# Nanobody design against Legionella pneumophila MIP

The target is the FKBP-type PPIase domain of the outer membrane protein MIP from Legionella pneumophila.

Target sequence: SDTVTVEYTGRLIDGTVFDSTEKTGKPATFQVSQVIPGWTEALQLMPAGSTWEIYVPSGLAYGPRSVGGPIGPNETLIFKIHLISVKKSS

Starting nanobody (both chains numbered sequentially): QWQLVESGGGLVQAGGSLRLSCTASGFTFIDYDMGWYRQTAGNEREWVAFIFSAGAIRYADSVKGRFTISRDNAKNTVYLQMNSLKPEDTAVYYCAAIDLVLKRGFHWGQGTPVTVSS

In silico complex, binder last:
Amino acid sequence: SDTVTVEYTGRLIDGTVFDSTEKTGKPATFQVSQVIPGWTEALQLMPAGSTWEIYVPSGLAYGPRSVGGPIGPNETLIFKIHLISVKKSS
Amino acid sequence: QWQLVESGGGLVQAGGSLRLSCTASGFTFIDYDMGWYRQTAGNEREWVAFIFSAGAIRYADSVKGRFTISRDNAKNTVYLQMNSLKPEDTAVYYCAAIDLVLKRGFHWGQGTPVTVSS
């Protein structure tokens, strides 16, 4: 699958930041096939250089059911994603 | 190779304290949310404490004010300081590493048993 390089911040609906590339000061790299479906859909539509804010229901980010406590079953994850570049798969 | 190794469990009297540690290797620790869960025989694994990669912290109501989660990114280690322990805190405690961006972003340790005697 394609590989993307992004800068992003993830937060809960109450404004709590749970993850951000600002912590390291370095962009993150992901294979598009390996991220959660909300990200995959957005990344396939985003132009390189753009910044989108996406809202992902916790069910799409929800792993094994034992994780549900810190992330409620109806929690919305908010990601602000700046797409720096796309490296197409060979 | 992904690894999470818990330590610090054991037998303690009610009212006592224990500090659990979980050391991670094989992934970029700073990118992961870290949590502690616990499980008693025949029951589902229960969330205890969670520290997001960005630093925010959440606790289950049953442990608020008694337990403190922290992380040391330089040592790839997450800690759970457990004070004022009660017999109902008896469980196997599991460290978890979670990346909320990835489909398969959950990793579990092997667990460290904690027994709180009355």

The structures and binding effects described here, however plausible, are computed predictions and have not been measured.

## CDR2 and the CDR3 tip

The variant swapping glycine 55 to tryptophan and lysine 103 to leucine should bind about as well as the starting design, which remains the running best. Position 55 in CDR2 makes no lasting contact either way. In CDR3, Leu103 loses a hydrogen bond to target Ser33 but adds packing on Ile36 and Pro37, possibly an even trade.

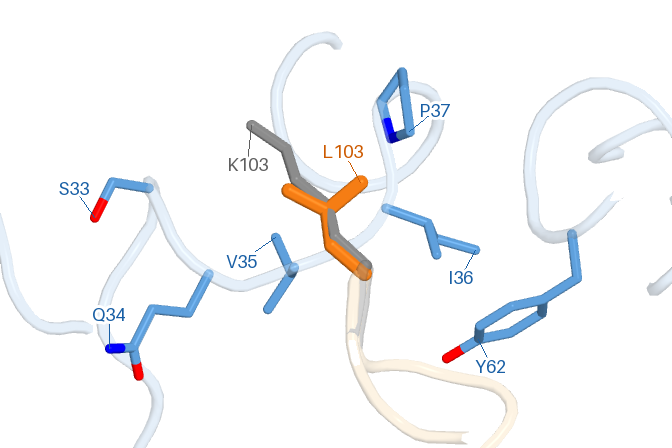
Lysine 103 to leucine beside target Ser33 through Pro37, with the old side chain gray, the new one orange and target residues blue. Each close-up shows one of several predicted models, with close polar atoms joined by dashes; a bond that most other predictions lack is treated as absent in the text.

Once isoleucine 30 to serine, alanine 54 to glycine and alanine 56 to asparagine are introduced, the predicted interaction weakens. Ser30 loses the packing on target Thr24, and Gly54 lets go of target Val17 through Asp19, including a backbone hydrogen bond with Phe18. Asn56 settles against target Thr16, apparently too little to compensate.

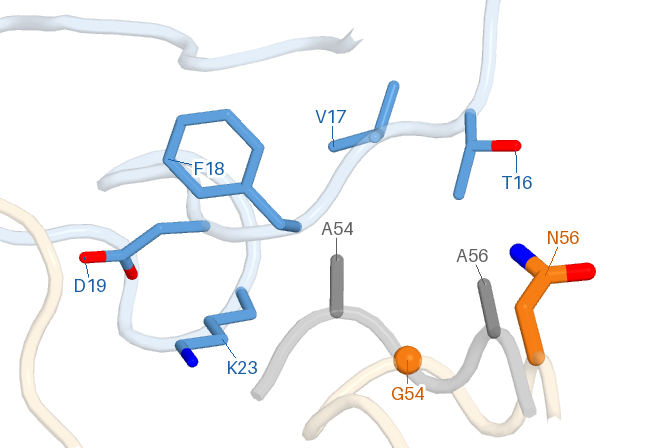
Alanine 54 to glycine and alanine 56 to asparagine near target Thr16 through Asp19.

Following aspartate 33 to tyrosine, phenylalanine 50 to methionine and alanine 54 to tyrosine, the nanobody is expected to bind less tightly. Both tyrosines make new hydrogen bonds, but position 54 again loses its backbone bond with target Phe18, and Met50 leaves target Pro70 for Val67. The original contacts may be worth more than their replacements.

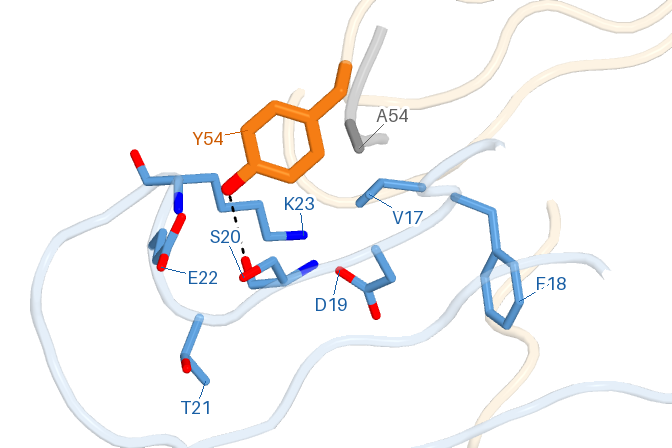
Alanine 54 to tyrosine beside target Val17 through Lys23.

The modelled effect of arginine 58 to lysine, valine 101 to isoleucine and lysine 103 to aspartate is a large improvement, making this the running best. Lys58 keeps the salt bridge to target Asp14 and adds packing on Pro70. Ile101 sits among target Tyr8, Phe30, Val35 and Trp39 and now reaches Phe79, so its extra carbon may fill this hydrophobic pocket better. Asp103 retains only the backbone bond with target Gln34. No single swap can take the credit.

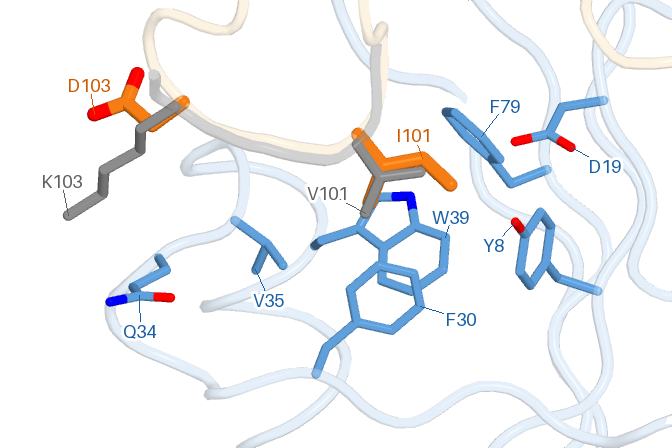
Valine 101 to isoleucine and lysine 103 to aspartate, with target Tyr8, Phe30, Gln34, Trp39 and Phe79.

## The target surface from Asp14 to Lys23

Carrying phenylalanine 52 to isoleucine, leucine 102 to threonine and phenylalanine 106 to arginine, the binder forms a far weaker predicted interaction. In the running best, Phe52 lies against target Thr16, Phe18, Pro70 and Ile71, and Phe106 against target Leu60, Tyr62 and Pro64. The variant cannot be placed reliably, so there are no new contacts to explain the loss.

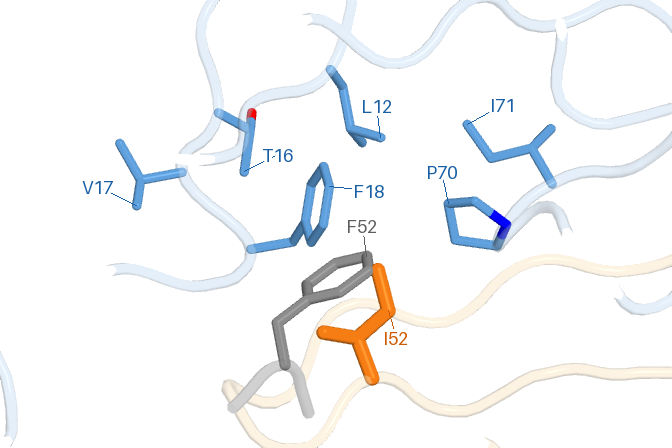
Phenylalanine 52 to isoleucine, with target Thr16, Phe18, Pro70 and Ile71.

The variant with aspartate 31 to glutamine, lysine 58 to tryptophan and leucine 102 to tyrosine should bind much less tightly than the running best. Two salt bridges disappear, from Asp31 to target Lys23 and from Lys58 to target Asp14. The new aromatics find packing, but the binder shifts and its Trp47 and Phe50 come off target Pro70.

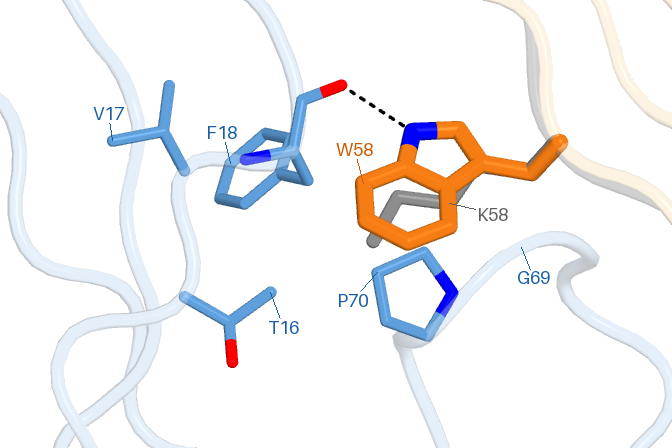
Lysine 58 to tryptophan near target Thr16, Phe18 and Pro70, with the old binder overlaid on the new pose.

Once serine 53 to valine, alanine 54 to methionine and isoleucine 98 to aspartate are introduced, predicted binding is essentially unaltered. Val53 and Met54 both keep their backbone bonds with target Phe18, suggesting that side chains can vary here while that pairing holds. Asp98 exchanges packing on target Leu60 for a salt bridge with Arg65. The swaps are not kept.

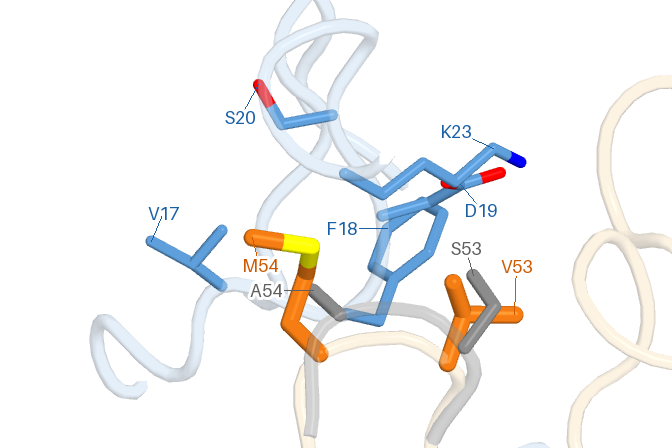
Serine 53 to valine and alanine 54 to methionine beside target Phe18, Asp19 and Lys23.

Following isoleucine 30 to tyrosine, aspartate 31 to glutamine and lysine 58 to tyrosine, binding is predicted to be far weaker. Tyr30 rests on target Lys23 and Thr24, and Tyr58 on target Pro70, but both salt bridges are again missing. Ser53 also loses its backbone-to-backbone bond with target Phe18. Aromatic packing seems a poor substitute for these polar links.

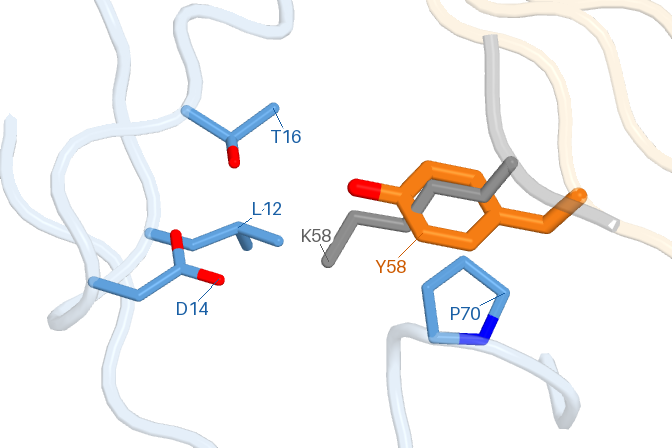
Lysine 58 to tyrosine near target Asp14, Thr16 and Pro70.

The computed effect of alanine 56 to proline and arginine 104 to glutamate is about neutral, and the running best stands. Pro56 sits against target Thr16, which alanine only grazes, while Glu104 gives up arginine's contacts with target Tyr62. These changes may be minor, or may cancel.

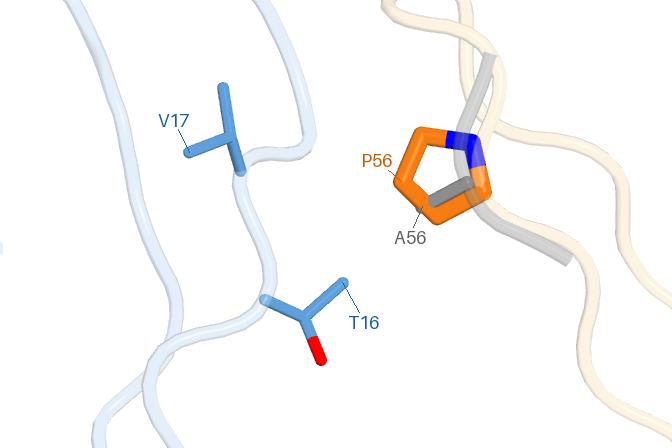
Alanine 56 to proline beside target Thr16 and Val17.

## CDR3, the pocket and the target's Leu60 to Arg65 stretch

Carrying isoleucine 98 to glutamate and leucine 100 to tyrosine, the binder is expected to interact far more weakly. Both positions lose target Leu60 and contact Arg65, while in CDR2 the backbone pairing of Ser53 with target Phe18 breaks. More polar residues, one of them bulkier, may fit this largely hydrophobic patch poorly and disturb the neighbouring loop.

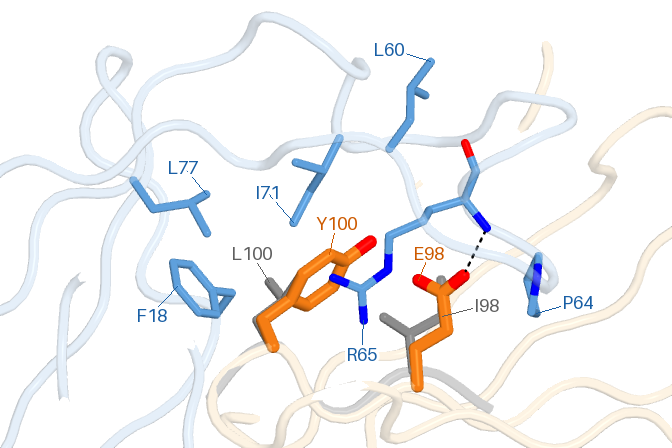
Isoleucine 98 to glutamate and leucine 100 to tyrosine, with target Phe18, Leu60, Arg65 and Ile71.

The variant returning isoleucine 101 to valine and aspartate 103 to lysine should bind less tightly than the running best. Since Lys58 stays, this pair appears to contribute to the earlier gain. The local contacts do not explain why: Val101 also reaches target Phe79 here, and Lys103 makes more contacts than aspartate.

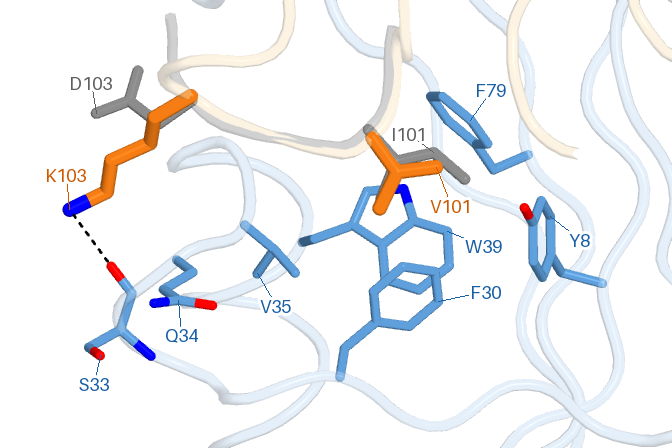
Isoleucine 101 to valine and aspartate 103 to lysine, with target Ser33, Gln34, Trp39 and Phe79.

Once alanine 56 to methionine, isoleucine 98 to tyrosine and phenylalanine 106 to tryptophan are introduced, the modelled interaction weakens. Met56 gains packing on target Leu12, Thr16 and Phe18, but Tyr98 and Trp106 both leave target Leu60. Ser53 again loses its backbone pairing with target Phe18, so the added bulk may unseat CDR2.

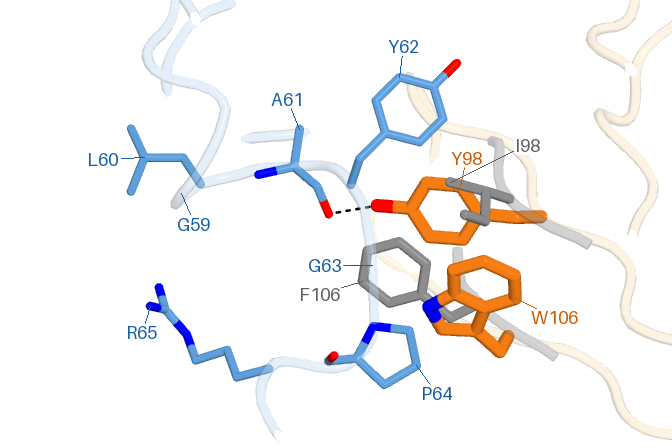
Isoleucine 98 to tyrosine and phenylalanine 106 to tryptophan along target Gly59 through Arg65.

Following arginine 104 to glutamate and phenylalanine 106 to alanine, the nanobody is predicted to bind more tightly and becomes the running best. Ala106 trades ring packing for a backbone bond with target Pro64, and the backbones of binder Asp99, Leu102 and Glu104 gain hydrogen bonds to target Arg65. Removing the ring may let CDR3 settle against this stretch, though neither swap is tested alone.

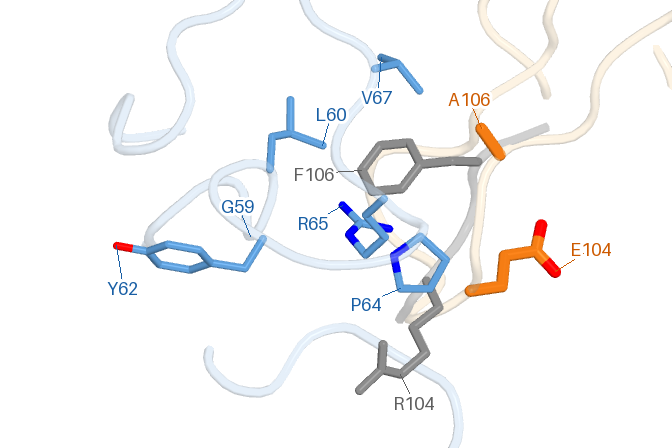
Arginine 104 to glutamate and phenylalanine 106 to alanine near target Tyr62, Pro64 and Arg65.

## Around target Phe18, Asp19 and Pro70

The predicted effect of serine 53 to alanine and alanine 56 to proline is roughly neutral, so neither is carried forward. Ala53 loses the hydroxyl's hydrogen bonds but keeps the backbone bond with target Phe18, while Pro56 lies against target Thr16 and Val17. The hydroxyl appears dispensable.

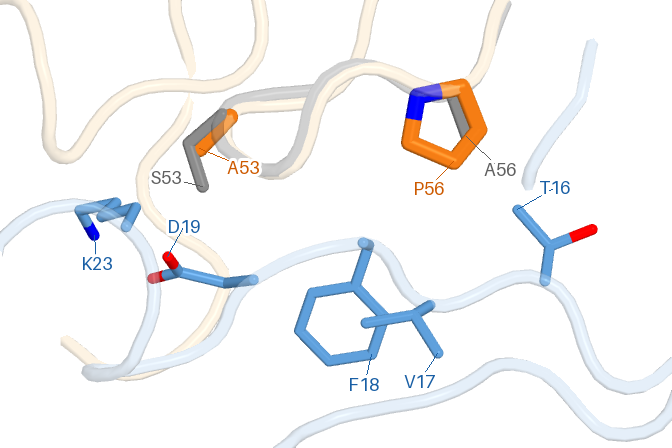
Serine 53 to alanine and alanine 56 to proline beside target Thr16 through Asp19.

Carrying alanine 56 to proline and aspartate 99 to asparagine, the binder about matches the running best in computed affinity and does not replace it. Asn99, Leu102 and Glu104 lose their backbone bonds to target Arg65. Framework residues Gln39 and Glu44 contact that arginine instead, perhaps offsetting the loss.

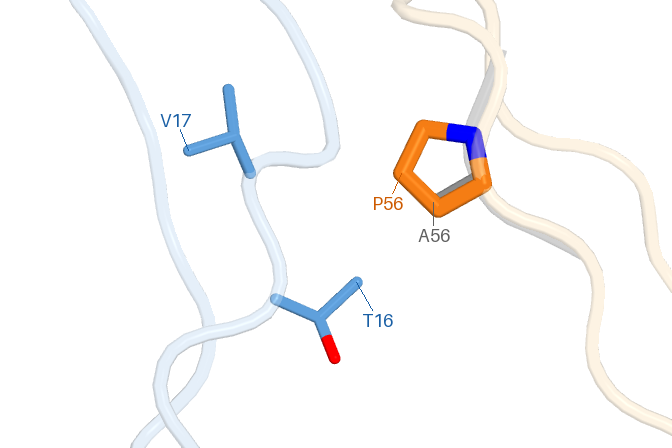
Alanine 56 to proline, with target Thr16 and Val17.

The variant with aspartate 33 to serine and serine 53 to alanine should bind slightly more tightly, and becomes the running best. Position 33 only brushes target Phe18 before and after, while Ala53 holds its backbone bond to that residue and rests on target Asp19. Removing a negative charge in the vicinity of Asp19 might help, but the contacts show no clear cause.

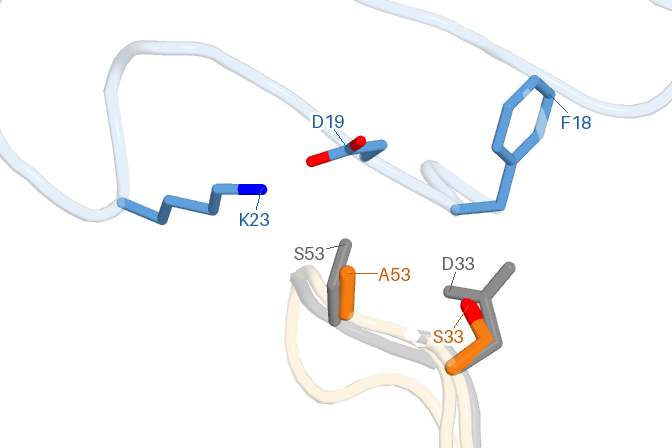
Aspartate 33 to serine and serine 53 to alanine near target Phe18, Asp19 and Lys23.

Once phenylalanine 50 to tryptophan and phenylalanine 52 to valine are introduced, the predicted interaction weakens sharply. Trp50 keeps target Pro70 and adds Ile71, but Val52 loses target Thr16 and Ile71, retaining only Phe18. Both variants that shrink Phe52 fare much worse, which suggests its ring matters, although each carries other swaps.

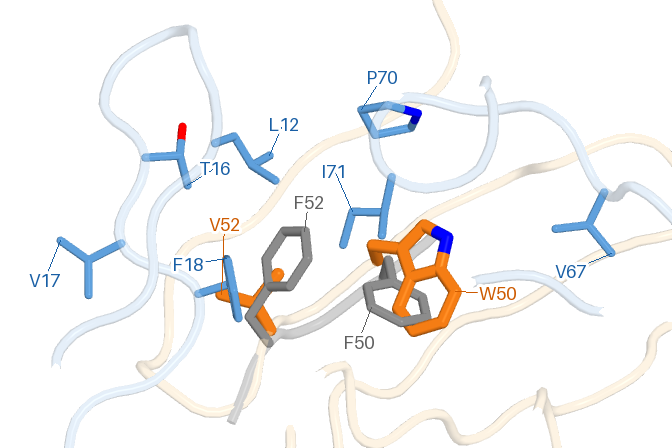
Phenylalanine 50 to tryptophan and phenylalanine 52 to valine, with target Thr16, Phe18, Pro70 and Ile71.

## The whole interface

The best design overall differs from the start by Ser33, Ala53, Lys58, Ile101, Asp103, Glu104 and Ala106. It is predicted to bind far more tightly, and its interface is modelled with confidence.

Final sequence: QWQLVESGGGLVQAGGSLRLSCTASGFTFIDYSMGWYRQTAGNEREWVAFIFAAGAIKYADSVKGRFTISRDNAKNTVYLQMNSLKPEDTAVYYCAAIDLILDEGAHWGQGTPVTVSS

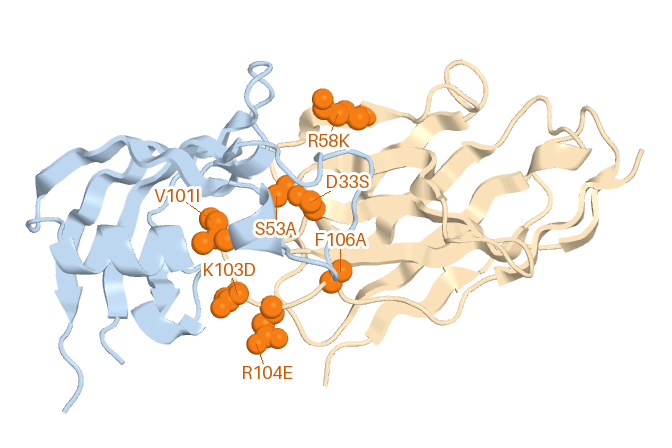
The final complex, with the target pale blue, the binder pale orange and side chains that differ from the start as orange spheres.

The predictions favor an aliphatic CDR3 tip. Ile101 occupies the target's aromatic pocket and pairs with the backbone of Ile36, while Leu100 covers target Phe18 and Ile71. Further along the loop, acidic residues at 103 and 104 and a small one at 106 are favored, in the combinations tried.

In CDR2, the preferred designs keep Phe50 on target Pro70 and Phe52 across target Phe18 and Ile71. Positions 53 and 54 need side chains that preserve backbone bonding with target Phe18, and alanine suffices at both. Binder Asp31 and Lys58 supply complementary charges for target Lys23 and Asp14.

The predictions argue against giving up those salt bridges, shrinking Phe52, placing glycine or tyrosine at 54, or crowding 98, 100 and 106 with larger aromatics. Each warning rests on combined swaps, but together they suggest that added contacts seldom repay the loss of backbone pairing or charge pairs on this target.